# Designing a minibinder against a GAF domain-containing protein

The target is a GAF domain-containing protein from Actinomycetota, possibly represented here by a single domain.

Target sequence: MTAVYRAPMRSRRDDIDPQASLDRALSVGVVGFGDAGFGERLARRVDRFADIEDGSFVWTRDADGLFWLGRIEGPYRRDDTDEAAAVDLVHVRPCRWLSEPILESDVPAAVLATYARGGRNFQQTHDPDVGPHTERVWDARSDQIS

Our 85-residue starting minibinder: MSEIEKLVEELKRVLERVPPKDEEEREYVAEEIEKVIGMDFEGIKATFRKILKKVKDRVLKEFVKAGLVGVYAIHRREEKRRRRR

Computed backbone of the complex, before any changes:
Amino acid sequence: MTAVYRAPMRSRRDDIDPQASLDRALSVGVVGFGDAGFGERLARRVDRFADIEDGSFVWTRDADGLFWLGRIEGPYRRDDTDEAAAVDLVHVRPCRWLSEPILESDVPAAVLATYARGGRNFQQTHDPDVGPHTERVWDARSDQIS
Amino acid sequence: MSEIEKLVEELKRVLERVPPKDEEEREYVAEEIEKVIGMDFEGIKATFRKILKKVKDRVLKEFVKAGLVGVYAIHRREEKRRRRR
Repeated sequence: MTAVYRAPMRSRRDDIDPQASLDRALSVGVVGFGDAGFGERLARRVDRFADIEDGSFVWTRDADGLFWLGRIEGPYRRDDTDEAAAVDLVHVRPCRWLSEPILESDVPAAVLATYARGGRNFQQTHDPDVGPHTERVWDARSDQIS
Repeated sequence: MSEIEKLVEELKRVLERVPPKDEEEREYVAEEIEKVIGMDFEGIKATFRKILKKVKDRVLKEFVKAGLVGVYAIHRREEKRRRRR
């Protein structure tokens, strides 16, 4: 069963525009999180993130309330560029994003519910229907990939 | 007529059938989407974001979001045409 994650990509630094972090992720083809606000838990979060299976799905929501769906396609790396640091998106994995956003009506209910509650954590969504629903959305949009 | 101009005309046509609680919001949406003609992709996105922040009616919000998805689709097709050259 393919795992599905929520990836808010919102820095815990209040001086960073959350849309800027997401824009970078979509533009360069990555998903992840930053350094800020984790303290001693950062290493554990990085280890868990690095262990996620390739092919796992990620859902993110932009500032306009539109959703984006991506698929993790490679190993963890720390992005040390100034551009990544500027948006606090430095712990990353390659991610293939669909080229068009997705309306709420096509988003799995469990994903909508996790984003309605808010929060900044990269987390797995465990609802039993979320995997099959996400696969249907992905497969229906195969022309957006190649 | 450009693809954006066609989208705007389609959106205006559909908008007449949206049953909003507030006709002022409907008129606001119609006026603002017209302004995107001639803008680049970033300007169009900014205009739609402004509309989404101001409009309160849920049906109109969903209408505007659907329009924005159309904007992304046009942009994707334009990007593909540029790469094929």

The target's site includes strand residues L66 and W68, loop residues D64, S99, E100, P101 and L103, and helical residues D143 and Q144. The binder faces this mixture of nonpolar and acidic surface with its third and fourth helices. Every structure and binding outcome here is computed, and none is measured. We compare each design with the best so far, called the working design.

## 1. R76Q

Binder R76, on helix 4, touches target S99, E100 and Q144, forms salt bridges with E100 and D143, and hydrogen-bonds to the D143 backbone. How should we expect R76Q to bind?

Likely about as well as the starting design, which we keep. Glutamine retains only the S99 contact, suggesting that the salt bridges add little net benefit.

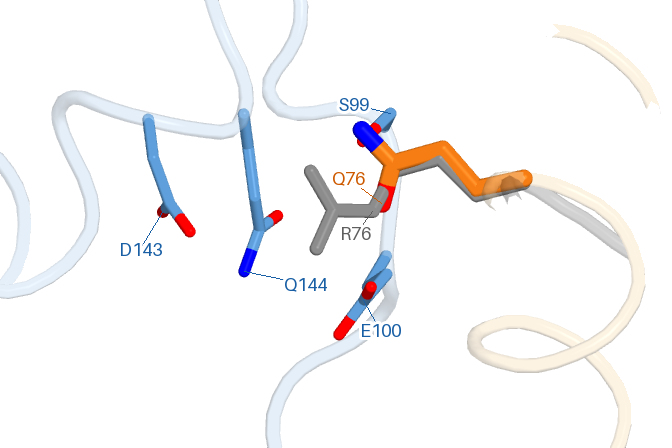
R76Q, with the old side chain gray, the new one orange, and target S99, E100, D143 and Q144 blue. Each close-up shows one of several predicted models, with close polar atoms joined by dashes; some don't hold up in repeat predictions, and the text doesn't count them.

## 2. R49Q

On helix 3, binder R49 rests against target Q19 and D64, pairing its charge with D64. What does R49Q do to target engagement?

Predicted engagement is stronger, and this becomes the working design. Glutamine touches and hydrogen-bonds to D64, while binder R76 loses its backbone hydrogen bond. A shorter, neutral donor may fit more comfortably beside the aspartate.

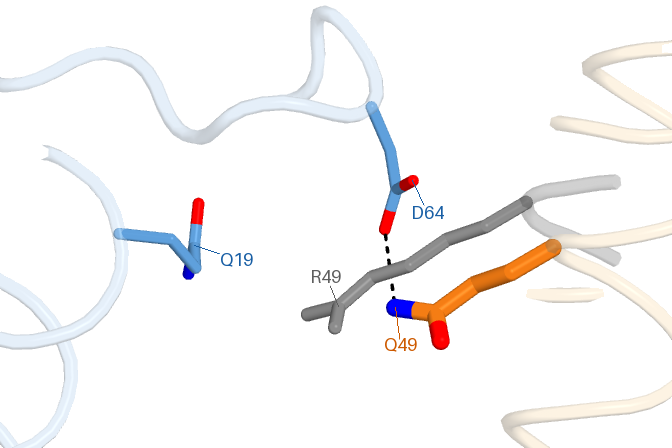
R49Q beside target Q19 and D64.

## 3. K65Y

Binder K65, on helix 4, lies against target L66. Is K65Y a stronger or weaker binder than the working design?

Far weaker, by prediction. No reliable bound arrangement emerges, so we can only infer that a rigid aromatic ring fits poorly where flexible lysine lay.

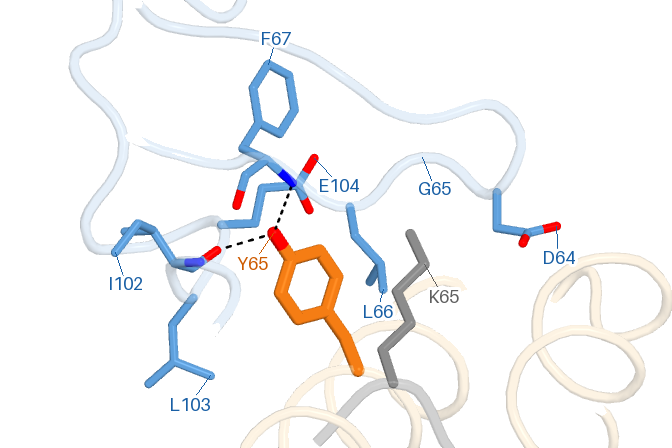
K65Y near target D64, L66, L103 and E104.

## 4. V69W

In the working design, V69 on helix 4 nestles against target L66 and L103. In brief, what is the expected effect of V69W?

It is expected to diminish binding greatly. The binder cannot be placed with confidence, perhaps because tryptophan overfills the space beside these leucines.

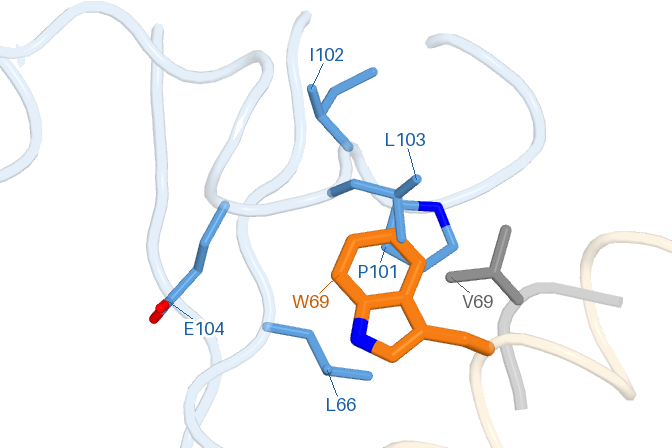
V69W near target L66, P101 and L103.

## 5. L52K

Binder L52, on helix 3, leans on target D64. Does L52K reduce affinity?

Yes, predicted affinity falls sharply, and the binding geometry becomes uncertain. Lysine could in principle pair with the aspartate, but leucine's nonpolar packing may matter more here.

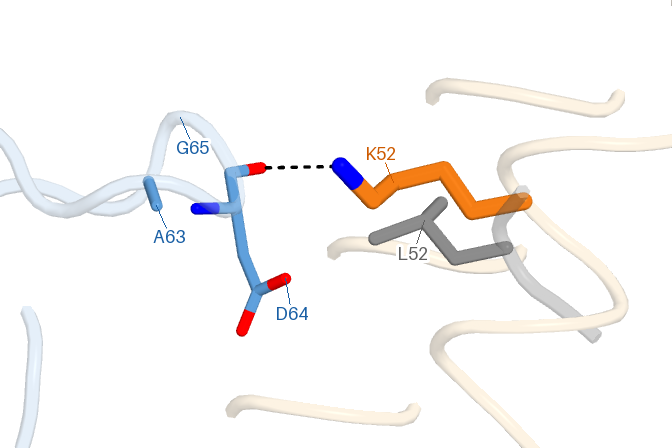
L52K beside target A63, D64 and G65.

## 6. V69M

Return to binder V69 and its partners, target L66 and L103. How should V69M compare with the working design?

Binding is likely much impaired, with no dependable model of the complex. Methionine is nonpolar too, so the position seems to require valine's compact shape as well.

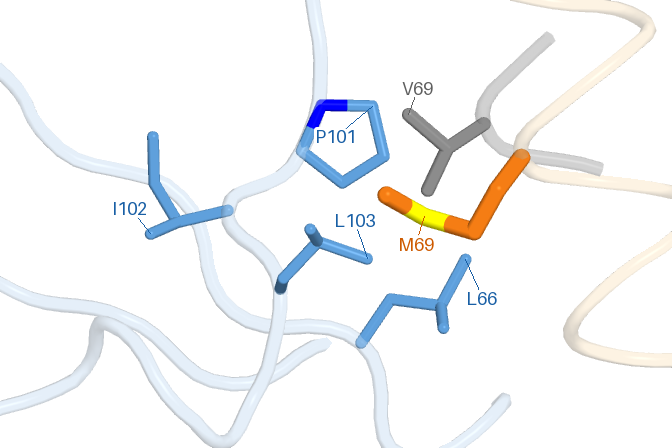
V69M with target L66, P101, I102 and L103.

## 7. A73K

Binder A73, on helix 4, only grazes target E100. What follows for engagement from A73K?

The prediction is essentially unchanged, and we keep alanine. Lysine rests on E100 without forming a salt bridge, and that extra contact apparently adds little.

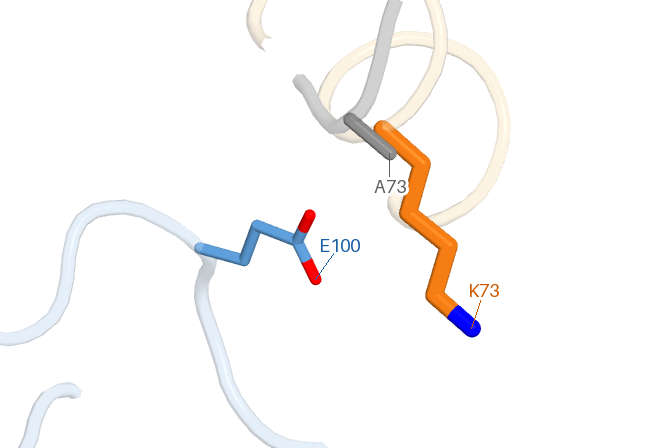
A73K beside target E100.

## 8. A73N

Binder A73 again starts at the fringe of target E100. Does A73N make a stronger or weaker binder?

A much weaker one, as modelled. Asparagine still just brushes E100, while binder K80 loses a hydrogen bond to the target's D143 backbone. The local contact explains little, though asparagine's low helix propensity might unsettle this end of helix 4.

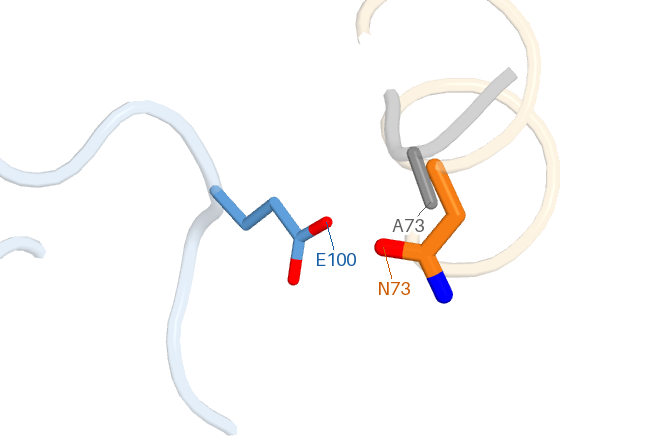
A73N beside target E100.

## 9. Y72K

The ring of binder Y72, on helix 4, sits against target W68 and P101. What effect should we expect from Y72K?

A large predicted loss of binding. Lysine forms salt bridges with target D62 and D64 and touches L66, W68 and P101, but the binder shifts. Its V69 now meets target P101, and its R76 leaves E100 for W68 and the L26 backbone. Binder L52 and K65 lose their contacts with D64 and L66, respectively. The new charge pairs apparently cannot replace the ring and the seating it supports.

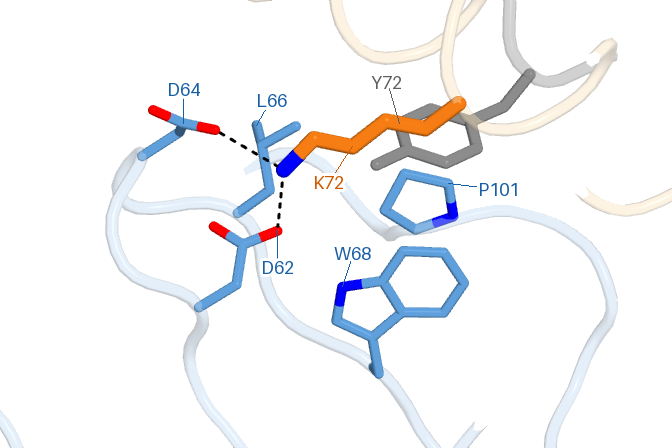
Y72K among target D62, D64, L66, W68 and P101.

## 10. K65L

Binder K65 has a nonpolar neighbor in target L66. Does K65L lower affinity?

Yes, computed affinity decreases. Leucine keeps the L66 contact, which suggests that lysine's reach or polar tip contributes something beyond that packing.

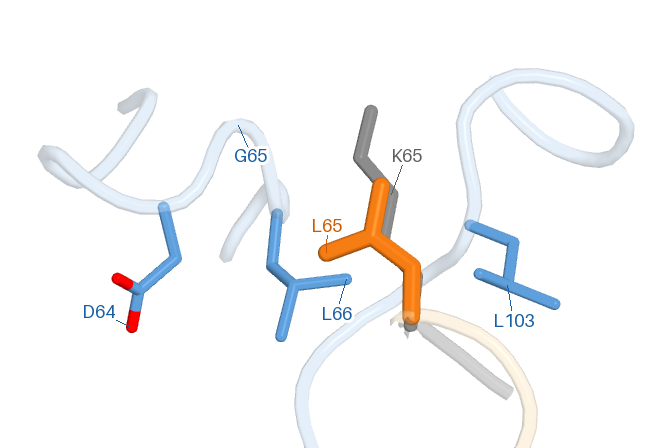
K65L with target D64, G65, L66 and L103.

## 11. K65Q

The working design still sets K65 against target L66. What binding outcome should K65Q give?

Binding is predicted to improve, and we carry this substitution forward alongside R49Q. Glutamine keeps the L66 contact and hydrogen-bonds to the target's D64 backbone, while binder A66 gains contact with target L103. The added bond plausibly helps seat the helix.

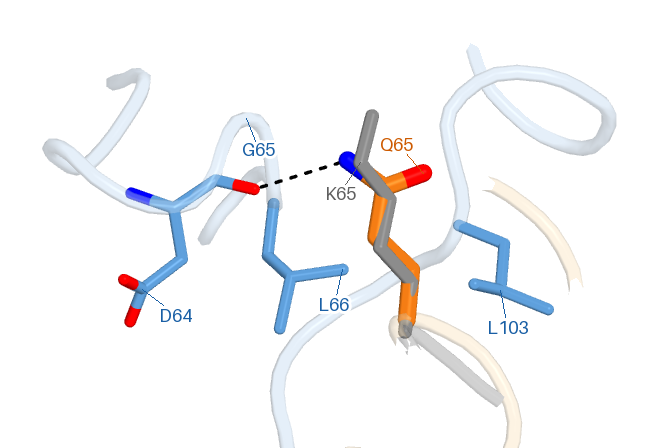
K65Q near target D64, G65, L66 and L103.

## 12. Q65A

Binder Q65 now touches target L66 and bonds to the D64 backbone. How does Q65A affect engagement?

Modelled engagement is far weaker, with no trustworthy placement of the binder. Alanine suits helices, but its methyl group cannot make that hydrogen bond and probably offers too little packing.

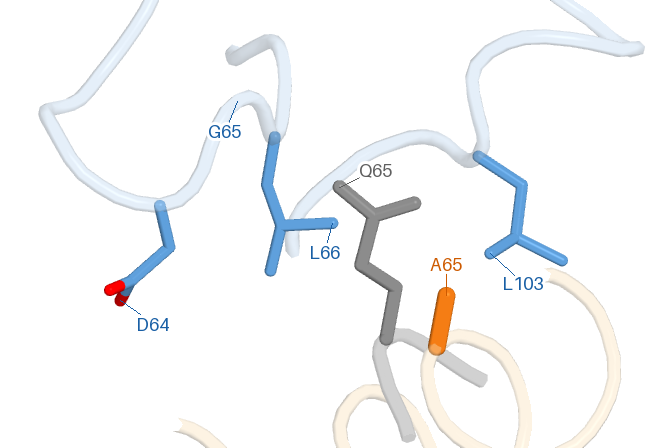
Q65A with target D64, G65, L66 and L103.

## 13. T47V

Binder T47, on helix 3, has no consistent contact with the target. Is T47V stronger or weaker than the working design?

Neither: predicted binding is about on par, and threonine stays. Valine also makes no lasting contact, so this similarly sized replacement probably leaves the interface undisturbed.

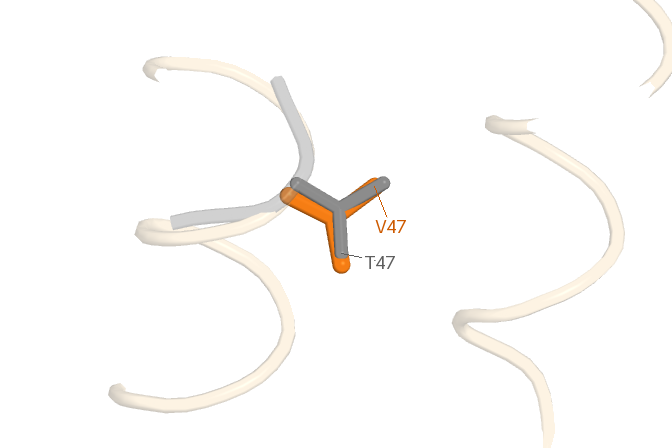
T47V, with no target residue near enough to draw.

## 14. Q65R

Consider again binder Q65, held against target L66 and bonded to the D64 backbone. What, in short, should Q65R do?

It is expected to have little effect, so glutamine remains. Arginine preserves both interactions and also touches target G65. Either side chain seems able to deliver a hydrogen-bond donor to the backbone, regardless of charge.

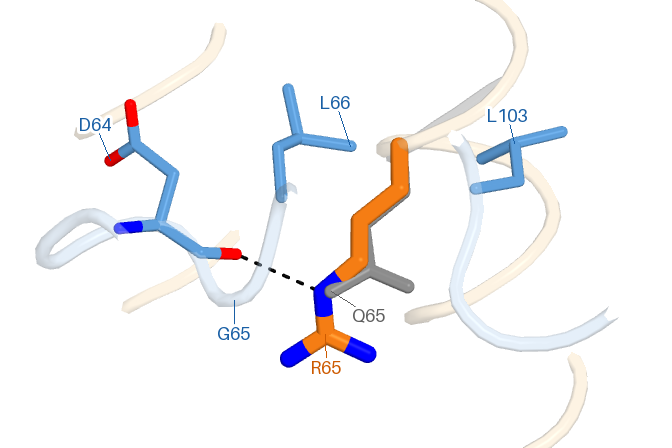
Q65R beside target D64, G65, L66 and L103.

## 15. Q65G

Binder Q65 still reaches target L66 and the D64 backbone. Does Q65G reduce affinity?

Yes, computed affinity drops steeply. Glycine scarcely meets L66, and binder L52, A66 and V69 lose their contacts with target D64, L103 and L66, respectively, although binder R76 regains its bond to the D143 backbone. Removing the side chain probably loosens the surrounding interface, and glycine may also destabilize the helix.

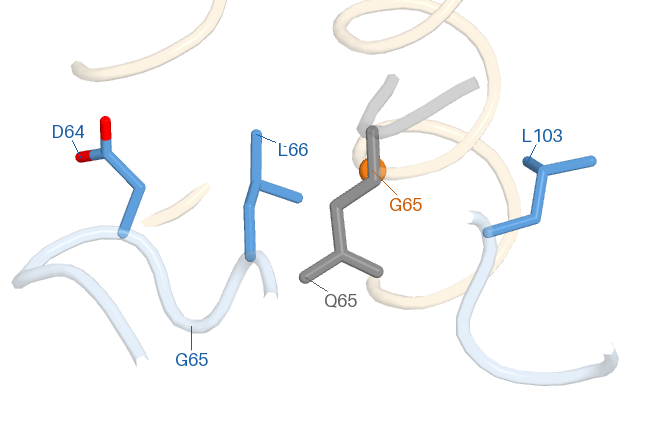
Q65G near target D64, G65, L66 and L103.

## 16. L68R

Binder L68, on helix 4, fits against target D64 and L66. How should L68R fare against the working design?

Predicted binding is severely impaired, and no convincing complex emerges. Despite the nearby aspartate, a long, charged side chain may be hard to accommodate in leucine's place.

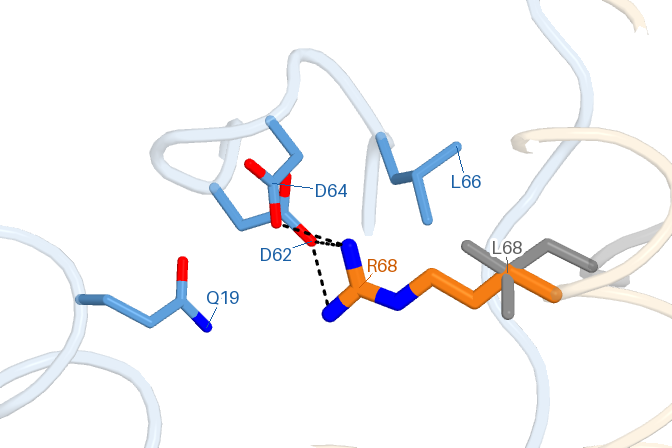
L68R with target Q19, D62, D64 and L66.

## What this target wants from a binder

The best design is R49Q+K65Q, predicted to bind far better than the start and modelled with a confident interface.

Final sequence: MSEIEKLVEELKRVLERVPPKDEEEREYVAEEIEKVIGMDFEGIKATFQKILKKVKDRVLKEFVQAGLVGVYAIHRREEKRRRRR

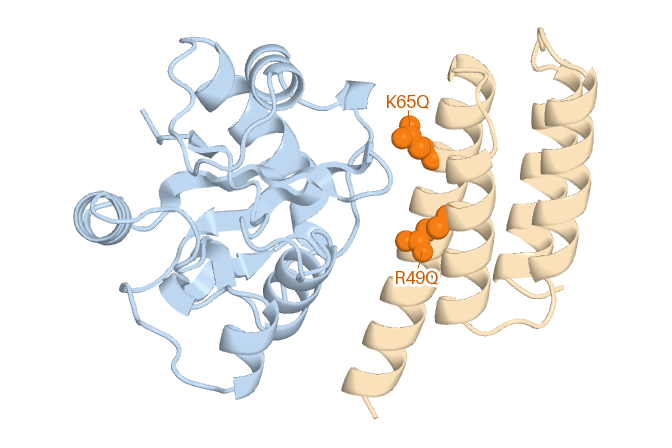
The final complex, with the target pale blue, the binder pale orange, and the R49Q+K65Q side chains as orange spheres.

The predictions favor closely fitted, largely nonpolar packing. Binder L52 meets target D64, L68 meets D64 and L66, compact V69 meets L66 and L103, and aromatic Y72 meets W68 and P101. Binder A66 also touches L103, though no substitution tests it.

Around target D64, they favor hydrogen-bond donors with suitable reach: glutamine at binder position 49, and glutamine or arginine at 65, where the side chain both bonds to the backbone and lies against L66. Elsewhere the binder has some latitude, since T47V, A73K and R76Q each leave predicted binding about level.

They disfavor larger side chains at binder position 69, tiny ones or leucine or tyrosine at 65, and asparagine at 73. They also weigh against trading the packing residues at 52, 68 or 72 for positive charges, even with acidic target residues close by.